# Mutations in a nanobody designed against a PepSY-like domain protein

The nanobody covered a surface of β-strands and adjoining loops on its target, a beta-lactamase-inhibitor-like PepSY-like domain-containing protein from Bacteroidota. All structures came from modelling, and the effects on binding were predicted by scoring those modelled interfaces rather than measured.

Target sequence: MAAILISGACTRANGQNRTKEAPEKVAIYLRSIEIKKEKHLLMFDSNGNFATDSLKTIIRAGGSVFWELDPSSGIKKIERIYPSRARKIFTEDAKKQVFGKGFKLKVPDNIPENTEEEYIIEYIDQDNLNVKIDPYIRIED

Starting nanobody: DVQLVESGGGLVQPGGSLRLSCAASESLADIINVAWYRQGPGEQRELVAVINNQGDTFYADSVKGRFTISRDNAKNMVYLLMSNLRPEDTAVYYCNRIGYYPWGQGTQVTVSS

This is the structural model for those sequences.
């Protein structure tokens, strides 16, 4: 056991895919985690981005965003996913899917590139606490 | 569909090291997020580490500084290098895509003196 790995790699809850082409479909997977005795929302999207609490998800205008619970997520259910202040990208709240515990938002076709919107994920954790987290969606082409 | 198969588990003493391997049946480069999970006796499955297609990583607090996830797209392999192992790391370890429900058989890691 003499291999020296580059073990100084950042162990951050933050990763970002730097491709230039925004996807037409993105799934966001949710998991409750504990950092220093505080609960946080760990978020991964299908485009390779991840963060705690403040994920910025990239999507093309006209695309679809899905929110799903990771297996054994520590989240009992998602209550609501809705815009924080204005309805730029969220012309309506995300809709609960017919089956499962997921939500979907269809992004309007005519949203300008570089539009960014803070939104709210409201969920119930396994301790029956209602939690609100304010991540972002950004339109790119 | 792409299958991910775990290997490399075994019995190891506390303080020891072990490298787990995750072999993809098709091109790993097409898989964006790969994660290691583990499930100890009587416990729920927990996330251990994640690596995306850009090499960014996440680690659970319980393993930070001891475990390293890496990927080699040319070899269709994802690895978990575990160092300074503790008895509480004893678990079945699973390699999977984020959000994908079908699980493999996993690979058993037992840390015991």
């Amino acid at each position: 056991m003499a291999a020296i790995l580059i073990s100084g790699a950042c162990t951050r809850a933050n990763g970002q895919n730097r491709t230039k082409e925004a996807p037409e479909k993105v799934a966001i997977y949710l998991r409750s985690i504990e950092i220093k005795k505080e609960k946080h929302l760990l978020m991964f999207d299908s485009n390779g981005n991840f963060a705690t609490d403040s994920l910025k998800t990239i999507i093309r205008a006209g695309g679809s965003v899905f929110w799903e619970l990771d297996p054994s997520s520590g989240i009992k259910k998602i209550e609501r996913i809705y815009p924080s202040r204005a309805r730029k990208i969220f012309t309506e709240d995300a809709k609960k899917q017919v089956f499962g515990k997921g939500f979907k938002l269809k992004v309007p076709d005519n949203i300008p590139e570089n539009t960014e919107e803070e939104y709210i994920i409201e969920y119930i954790d396994q301790d029956n606490l209602n939690v609100k987290i304010d991540p972002y969606i950004r339109i790119e082409d | 569909d792409v299958q991910l198969v775990e290997s490399g588990g075994g019995l190891v003493q506390p303080g020891g090291s072990l490298r787990l391997s995750c072999a993809a049946s098709e091109s790993l480069a097409d898989i964006i997020n790969v994660a290691w999970y583990r499930q100890g006796p009587g416990e729920q499955r927990e996330l251990v580490a994640v690596i995306n297609n850009q090499g960014d990583t996440f680690y659970a607090d319980s393993v930070k500084g001891r475990f390293t996830i890496s990927r080699d797209n040319a070899k269709n392999m994802v690895y978990l290098l575990m160092s300074n192992l503790r008895p509480e790391d004893t678990a079945v370890y699973y390699c999977n895509r984020i959000g994908y429900y079908p699980w493999g058989q996993g690979t058993q890691v037992t840390v015991s003196s």

Residues were numbered sequentially along each chain, not by an antibody scheme. The target's strands presented Tyr29, Leu42, Phe44 and Phe50, a hydrophobic patch met by binder Leu47, Val50, Phe58 and Ile98. Binder Asn33, Asn52 and Asp56 hydrogen-bonded to the target backbone. At a nearby target loop, Asp70 formed a hydrogen bond with binder Tyr37, and Pro71 lay against binder Tyr101 and Trp103. Each variant added one binder mutation to the current lead, initially the starting nanobody.

## Gly99→Arg

Gly99→Arg in CDR3 made the nanobody far less likely to bind, by the model. The glycine had only grazed target Tyr29, Asp70 and Pro71, and the arginine variant could not be placed reliably on the target. A long side chain may have crowded this spot, although no dependable structure showed it.

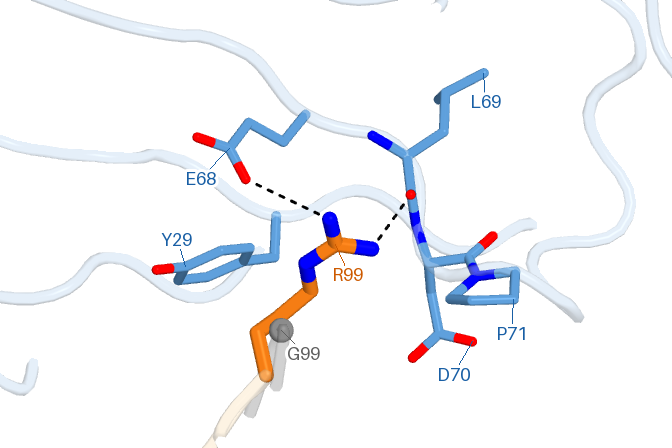
Binder Gly99→Arg near target Tyr29, Asp70 and Pro71, with the old residue in gray, the new side chain in orange and target residues in blue. Each close-up shows one of several predicted models, with close polar atoms joined by dashes; the text goes by what most predictions agree on, which may be fewer bonds.

## Phe58→Leu

Predicted affinity fell sharply with Phe58→Leu in CDR2. The phenylalanine had rested against target Ala13, Leu42, Phe44 and Phe50, whereas the variant yielded no trustworthy complex. Leucine is hydrophobic too, which suggested that this patch needed the breadth or flat shape of an aromatic ring.

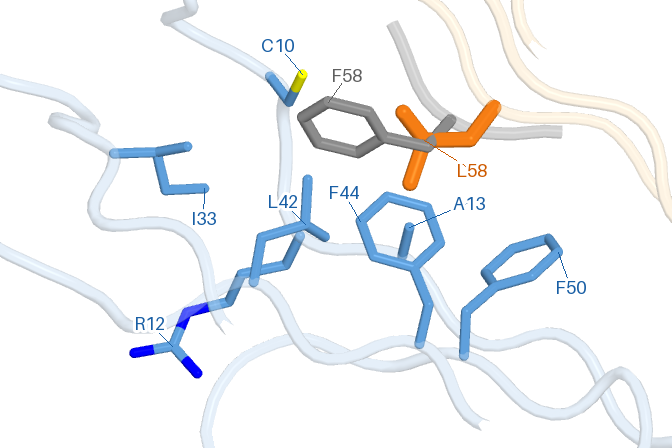
Binder Phe58→Leu with target Ala13, Leu42, Phe44 and Phe50.

## Asn33→Asp

The CDR1 variant Asn33→Asp scored far below the starting nanobody. Asn33 had hydrogen-bonded to the backbone of target Asp45; with aspartate, the binding orientation became uncertain. Aspartate has nearly the same shape but lacks the amide's hydrogen-bond donor, and its negative charge was plausibly costly to bury near an acidic target residue.

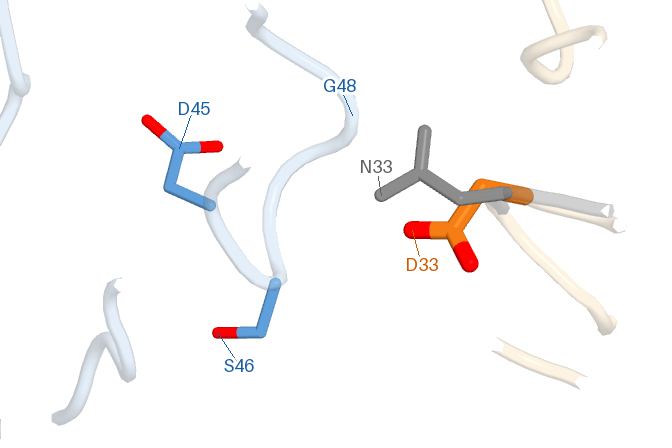
Binder Asn33→Asp beside target Asp45, Ser46 and Gly48.

## Ile98→Val

Ile98→Val in CDR3 gave a better predicted binder, which became the current lead. Valine kept isoleucine's contacts with target Tyr29 and Phe44, while elsewhere binder Phe58 lost its contact with target Ala13. The contacts alone did not explain the gain. Being one carbon smaller, valine may have fitted more easily against the aromatic rings.

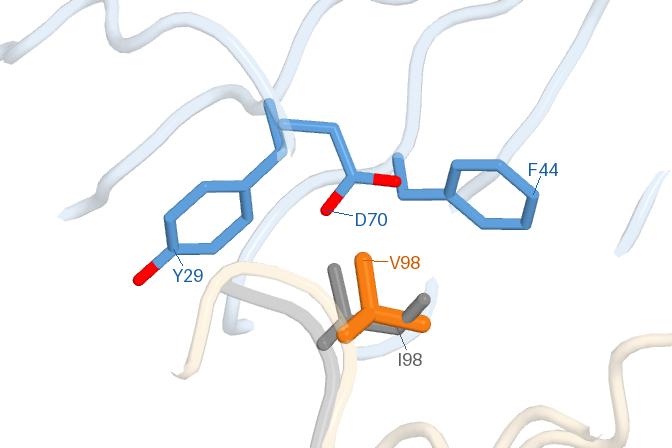
Binder Ile98→Val with target Tyr29, Phe44 and Asp70.

## Asp56→Thr

With Asp56→Thr in CDR2, predicted affinity fell. Aspartate had lain against target Gly15 and Phe50 and hydrogen-bonded to the backbone of target Gln16. Threonine retained only the Phe50 contact, probably because its short side chain, which branches close to the backbone, could not reach as far.

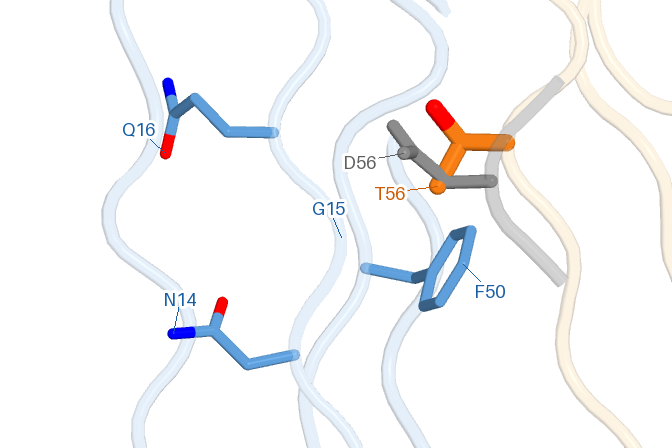
Binder Asp56→Thr near target Gly15, Gln16 and Phe50.

## Gly99→Ser

Gly99→Ser produced a much poorer predicted binder. In the current lead, the backbone of this CDR3 glycine hydrogen-bonded to target Asp70, but the serine variant had no well-defined placement. That so small a side chain fared badly, as arginine had, suggested either very little room or a backbone conformation best suited to glycine.

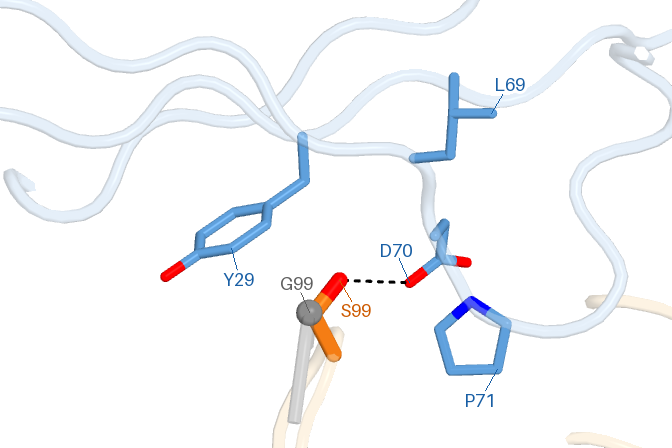
Binder Gly99→Ser with target Tyr29, Leu69, Asp70 and Pro71.

## Val98→Asn

By the model, the CDR3 variant Val98→Asn was far less likely to bind. Asparagine still touched target Tyr29 but gave up valine's contact with target Phe44. Binder Tyr37 also lost its hydrogen bond to target Asp70, and binder Leu47 and Asn52 no longer rested on target Arg31 and Gly48, respectively.

New contacts, including a hydrogen bond from the backbone of binder Arg45 to target Arg31, did not compensate. A polar amide was probably a poor match for an aromatic surface that had accommodated both isoleucine and valine.

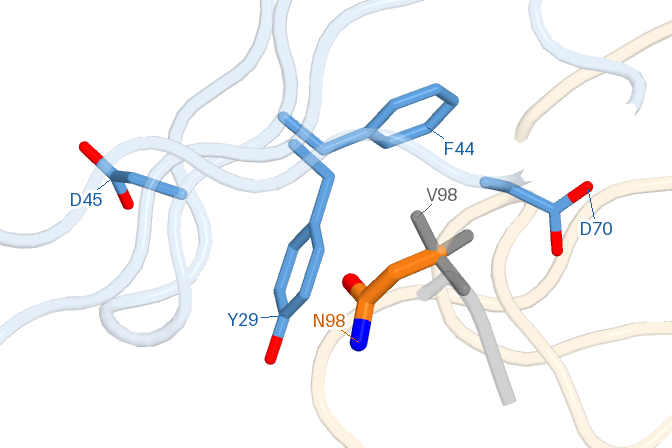
Binder Val98→Asn with target Tyr29, Phe44, Asp45 and Asp70.

## Asn52→Tyr

Asn52→Tyr in CDR2 scored far below the current lead. Asparagine had fitted against target Gly48 and Phe50 and hydrogen-bonded to the Gly48 backbone. No convincing complex emerged with tyrosine, whose ring was likely too bulky for this close approach and would have held its hydroxyl too far out to replace the amide.

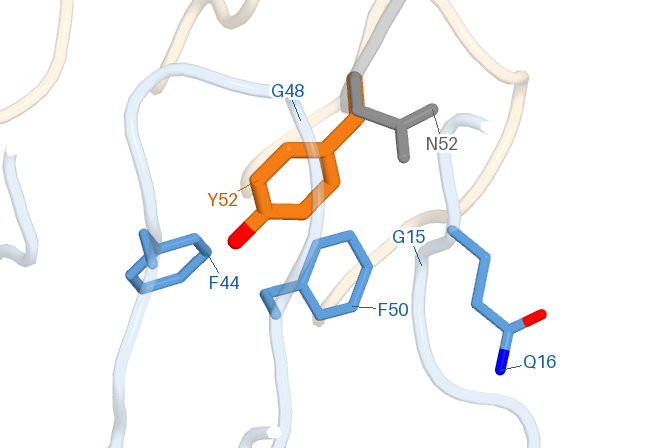
Binder Asn52→Tyr, overlaid on the earlier design's pose, near target Phe44, Gly48 and Phe50.

## Val34→Pro

Predicted affinity rose with Val34→Pro in CDR1, and the mutation joined Val98 in the current lead. Neither valine nor proline touched the target consistently. The nanobody shifted on the surface, however, and framework Tyr37 gained close packing against target Asp70. Proline restricts the backbone, so the benefit may have arisen indirectly, through the positioning of neighbouring binder residues.

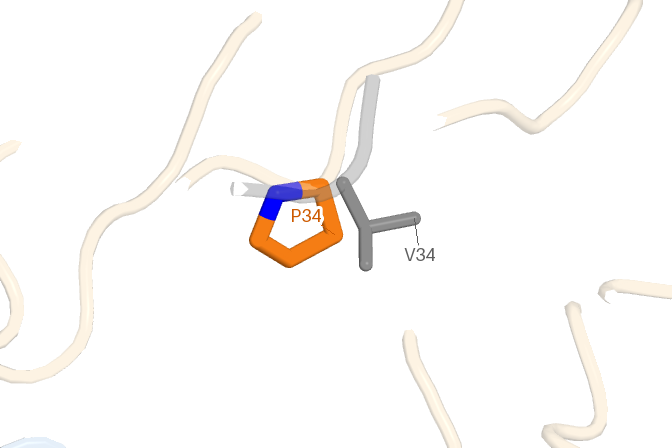
Binder Val34→Pro, with no target residue near enough to be drawn.

## Ala29→Gly

Ala29→Gly in CDR1 left predicted affinity about the same and was not retained. Alanine had merely brushed target Arg12, and glycine made no persistent contact. Although the nanobody's placement shifted, the methyl group at the rim of the interface appeared to contribute little.

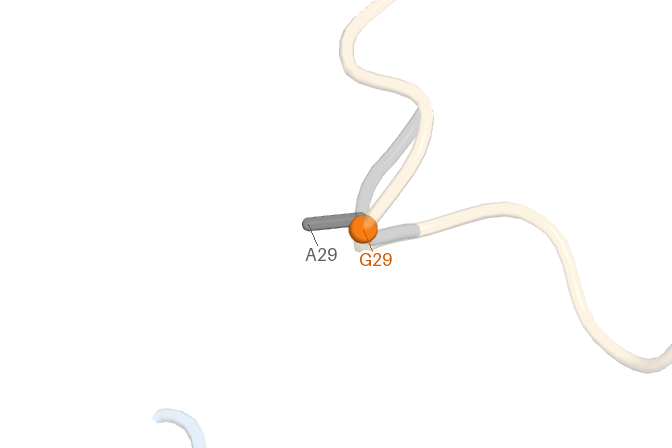
Binder Ala29→Gly, with no target residue close enough to appear.

## Ile32→Val

The CDR1 variant Ile32→Val scored about level with the current lead, so isoleucine stayed. Isoleucine had contacted target Ser46, while valine also met target Asn47 and Gly48. These small or polar residues offer little hydrophobic surface, which may be why wider contact brought no clear benefit.

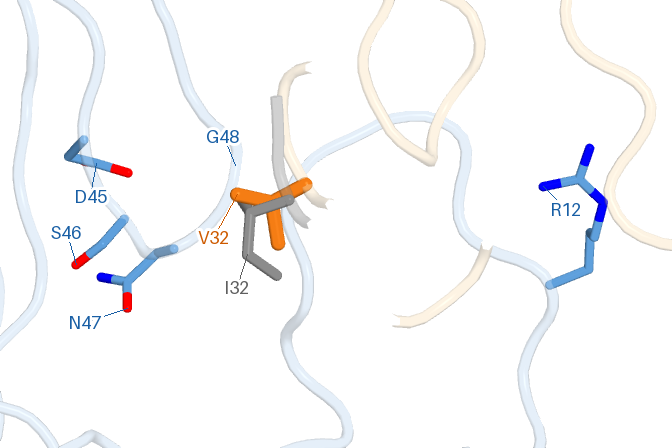
Binder Ile32→Val beside target Ser46, Asn47 and Gly48.

## Asn33→Phe

Asn33→Phe in CDR1 made the nanobody more likely to bind, by the model, and was carried forward with Pro34 and Val98. Asparagine had touched target Phe44 and Gly48 and hydrogen-bonded to the backbone of target Asp45. Phenylalanine gave up that bond, kept the packing and extended it to target Asn49 and Phe50 as the nanobody repositioned.

Burying a ring against the target's phenylalanines apparently outweighed the lost hydrogen bond. Such a nonpolar setting would also help explain the earlier result with aspartate.

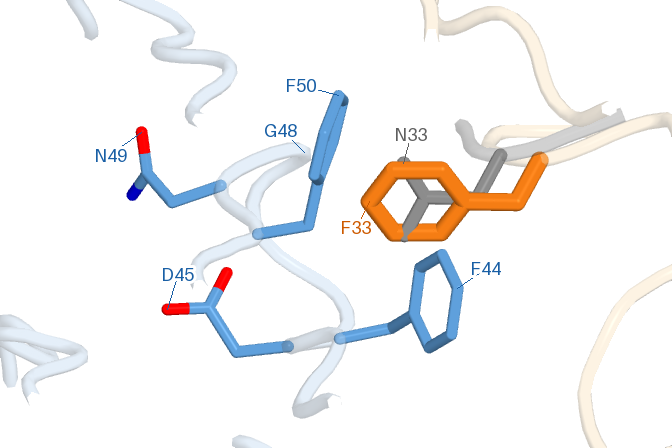
Binder Asn33→Phe with target Phe44, Asp45, Gly48, Asn49 and Phe50.

## Asp56→Gln

Asp56→Gln in CDR2 gave a comparable predicted binder and was not adopted. In the current lead, aspartate touched target Gly15 and Phe50 but no longer bonded to the backbone of target Gln16. Glutamine kept those contacts and restored the bond. Taken with the threonine variant, this suggested that reaching Gly15 mattered more than either the hydrogen bond or the negative charge.

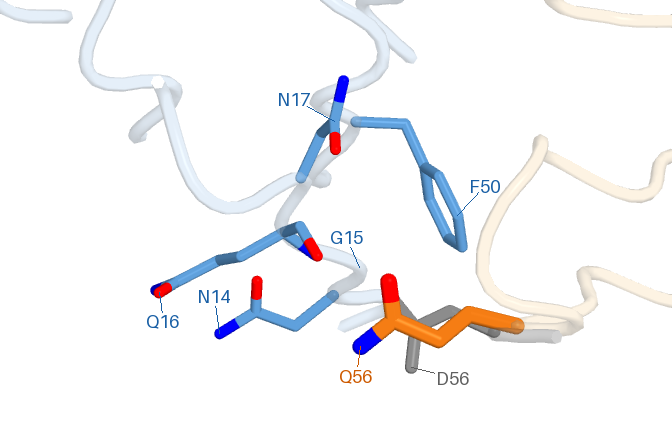
Binder Asp56→Gln near target Gly15, Gln16 and Phe50.

## Gly99→Arg alongside Phe33, Pro34 and Val98

When Gly99→Arg was introduced into the current lead, predicted affinity again fell steeply. This time arginine could be placed, lying against target Tyr29 and forming a salt bridge with target Glu68, but glycine's backbone hydrogen bond to target Asp70 was gone.

Binder Tyr37 also lost its bond to target Asp70, binder Tyr101 its bond to the backbone of target Leu69, and binder Val98 its contact with target Tyr29. Making room for arginine seemed to cost more in the surrounding interface than the salt bridge returned.

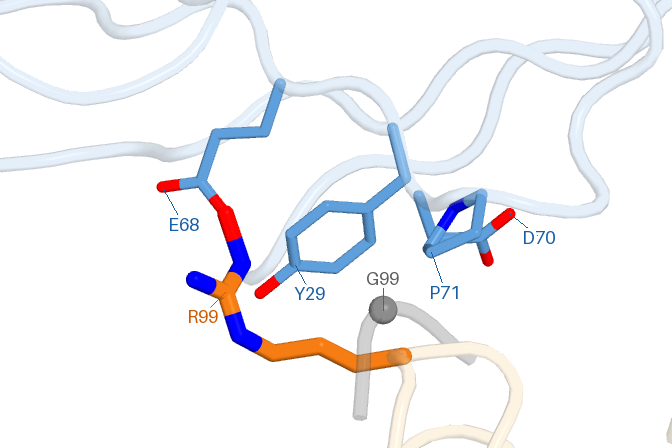
Binder Gly99→Arg with target Tyr29, Glu68, Asp70 and Pro71.

## Tyr101→Arg

With Tyr101→Arg in CDR3, the nanobody was about as likely to bind as before, by the model, and tyrosine was kept. Arginine preserved the contact with target Pro71 but not the hydrogen bond to the backbone of target Leu69. Its long side chain could plausibly cover the proline much as the ring had, and the bond appeared dispensable.

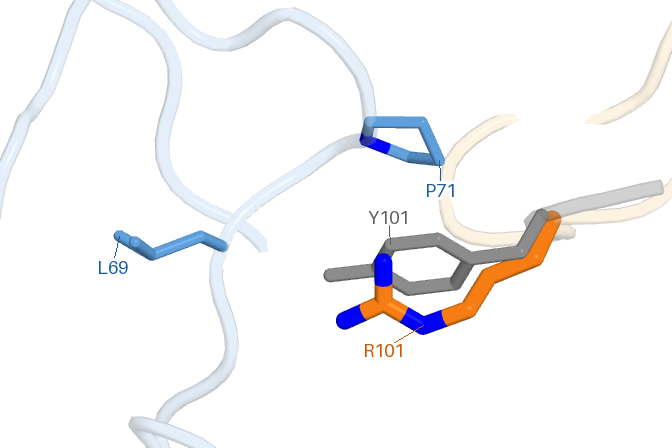
Binder Tyr101→Arg beside target Leu69 and Pro71.

## Asn52→Pro

The CDR2 variant Asn52→Pro was a far poorer predicted binder. Asparagine had hydrogen-bonded to the backbone of target Gly48 and leaned on target Phe50; with proline, the model settled on no reliable arrangement. Proline cannot donate a hydrogen bond and may also have distorted the loop. Together with the tyrosine result, this pointed to a need for a compact polar side chain.

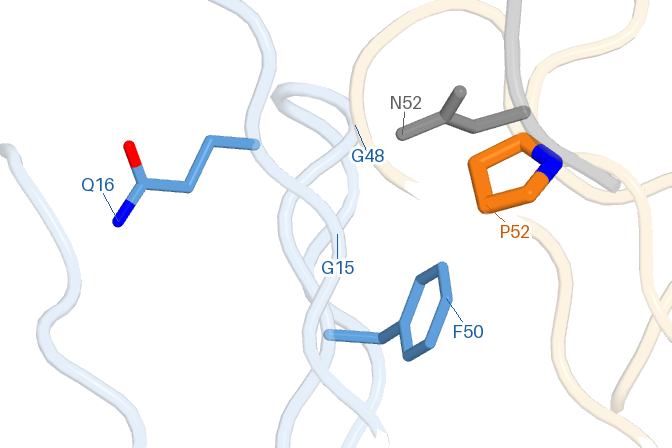
Binder Asn52→Pro, overlaid on the earlier design's pose, near target Gly15, Gln16, Gly48 and Phe50.

## Phe33→Tyr

Phe33→Tyr in CDR1 scored below the current lead. Tyrosine retained the packing against target Phe44, Gly48 and Phe50, traded that against target Asn49 for Asp45, and added hydrogen bonds to the target backbone at Asp45, Gly48 and Asn49. These richer contacts did not account for the decline. Possibly the bonds failed to repay the cost of stripping water from the hydroxyl, or they held the ring in a less favorable position.

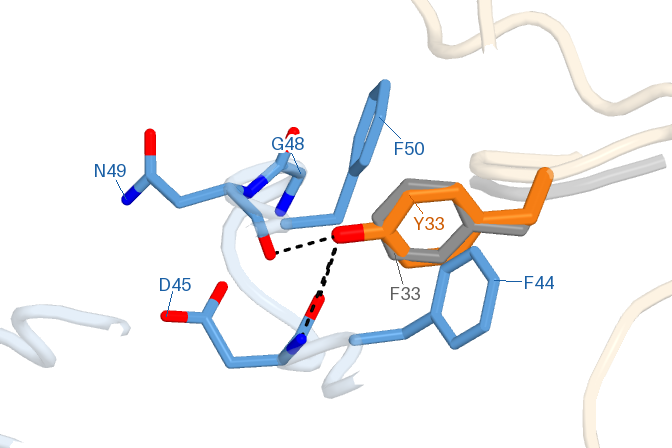
Binder Phe33→Tyr with target Phe44, Asp45, Gly48, Asn49 and Phe50.

## The design with Asn33→Phe, Val34→Pro and Ile98→Val

The best design overall combined Asn33→Phe, Val34→Pro and Ile98→Val. Its predicted affinity was far above that of the starting nanobody, and its interface was modelled with confidence.

Final nanobody: DVQLVESGGGLVQPGGSLRLSCAASESLADIIFPAWYRQGPGEQRELVAVINNQGDTFYADSVKGRFTISRDNAKNMVYLLMSNLRPEDTAVYYCNRVGYYPWGQGTQVTVSS

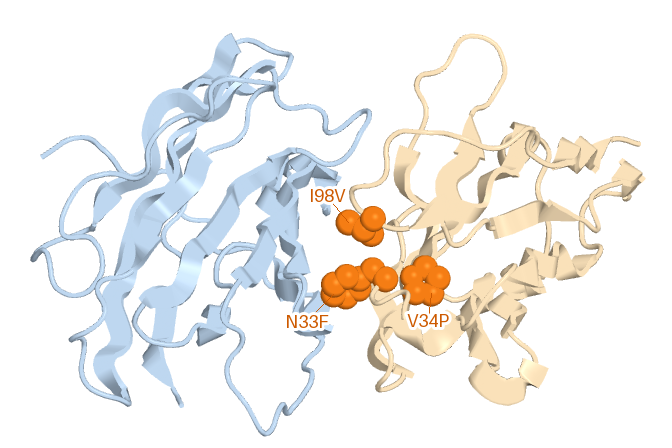
The whole final complex, with the target in pale blue, the binder in pale orange and the mutated side chains of binder Phe33, Pro34 and Val98 as orange spheres.

The predictions favored a binder that covered target Tyr29, Leu42, Phe44 and Phe50 with well-fitted nonpolar side chains: phenylalanine at binder positions 33 and 58, and the compact valine at 98. Around this core they favored binder Asn52, bonded to the backbone of target Gly48, and binder Gly99, which joined framework Tyr37 in hydrogen-bonding to target Asp70. Proline at binder position 34 helped without steady contact of its own. There was more latitude elsewhere in the binder, where aspartate or glutamine served at 56, tyrosine or arginine at 101, and small trims at 29 and 32 made little difference.

The changes to avoid in the binder, by the same predictions, were adding a side chain at 99, bulk or proline at 52, leucine at 58, threonine at 56, a polar amide at 98, and a negative charge or ring hydroxyl at 33. Additional hydrogen bonds or a salt bridge did not by themselves raise predicted affinity; the model preferred close nonpolar packing on the aromatic patch, with the bonds to target Gly48 and Asp70 intact.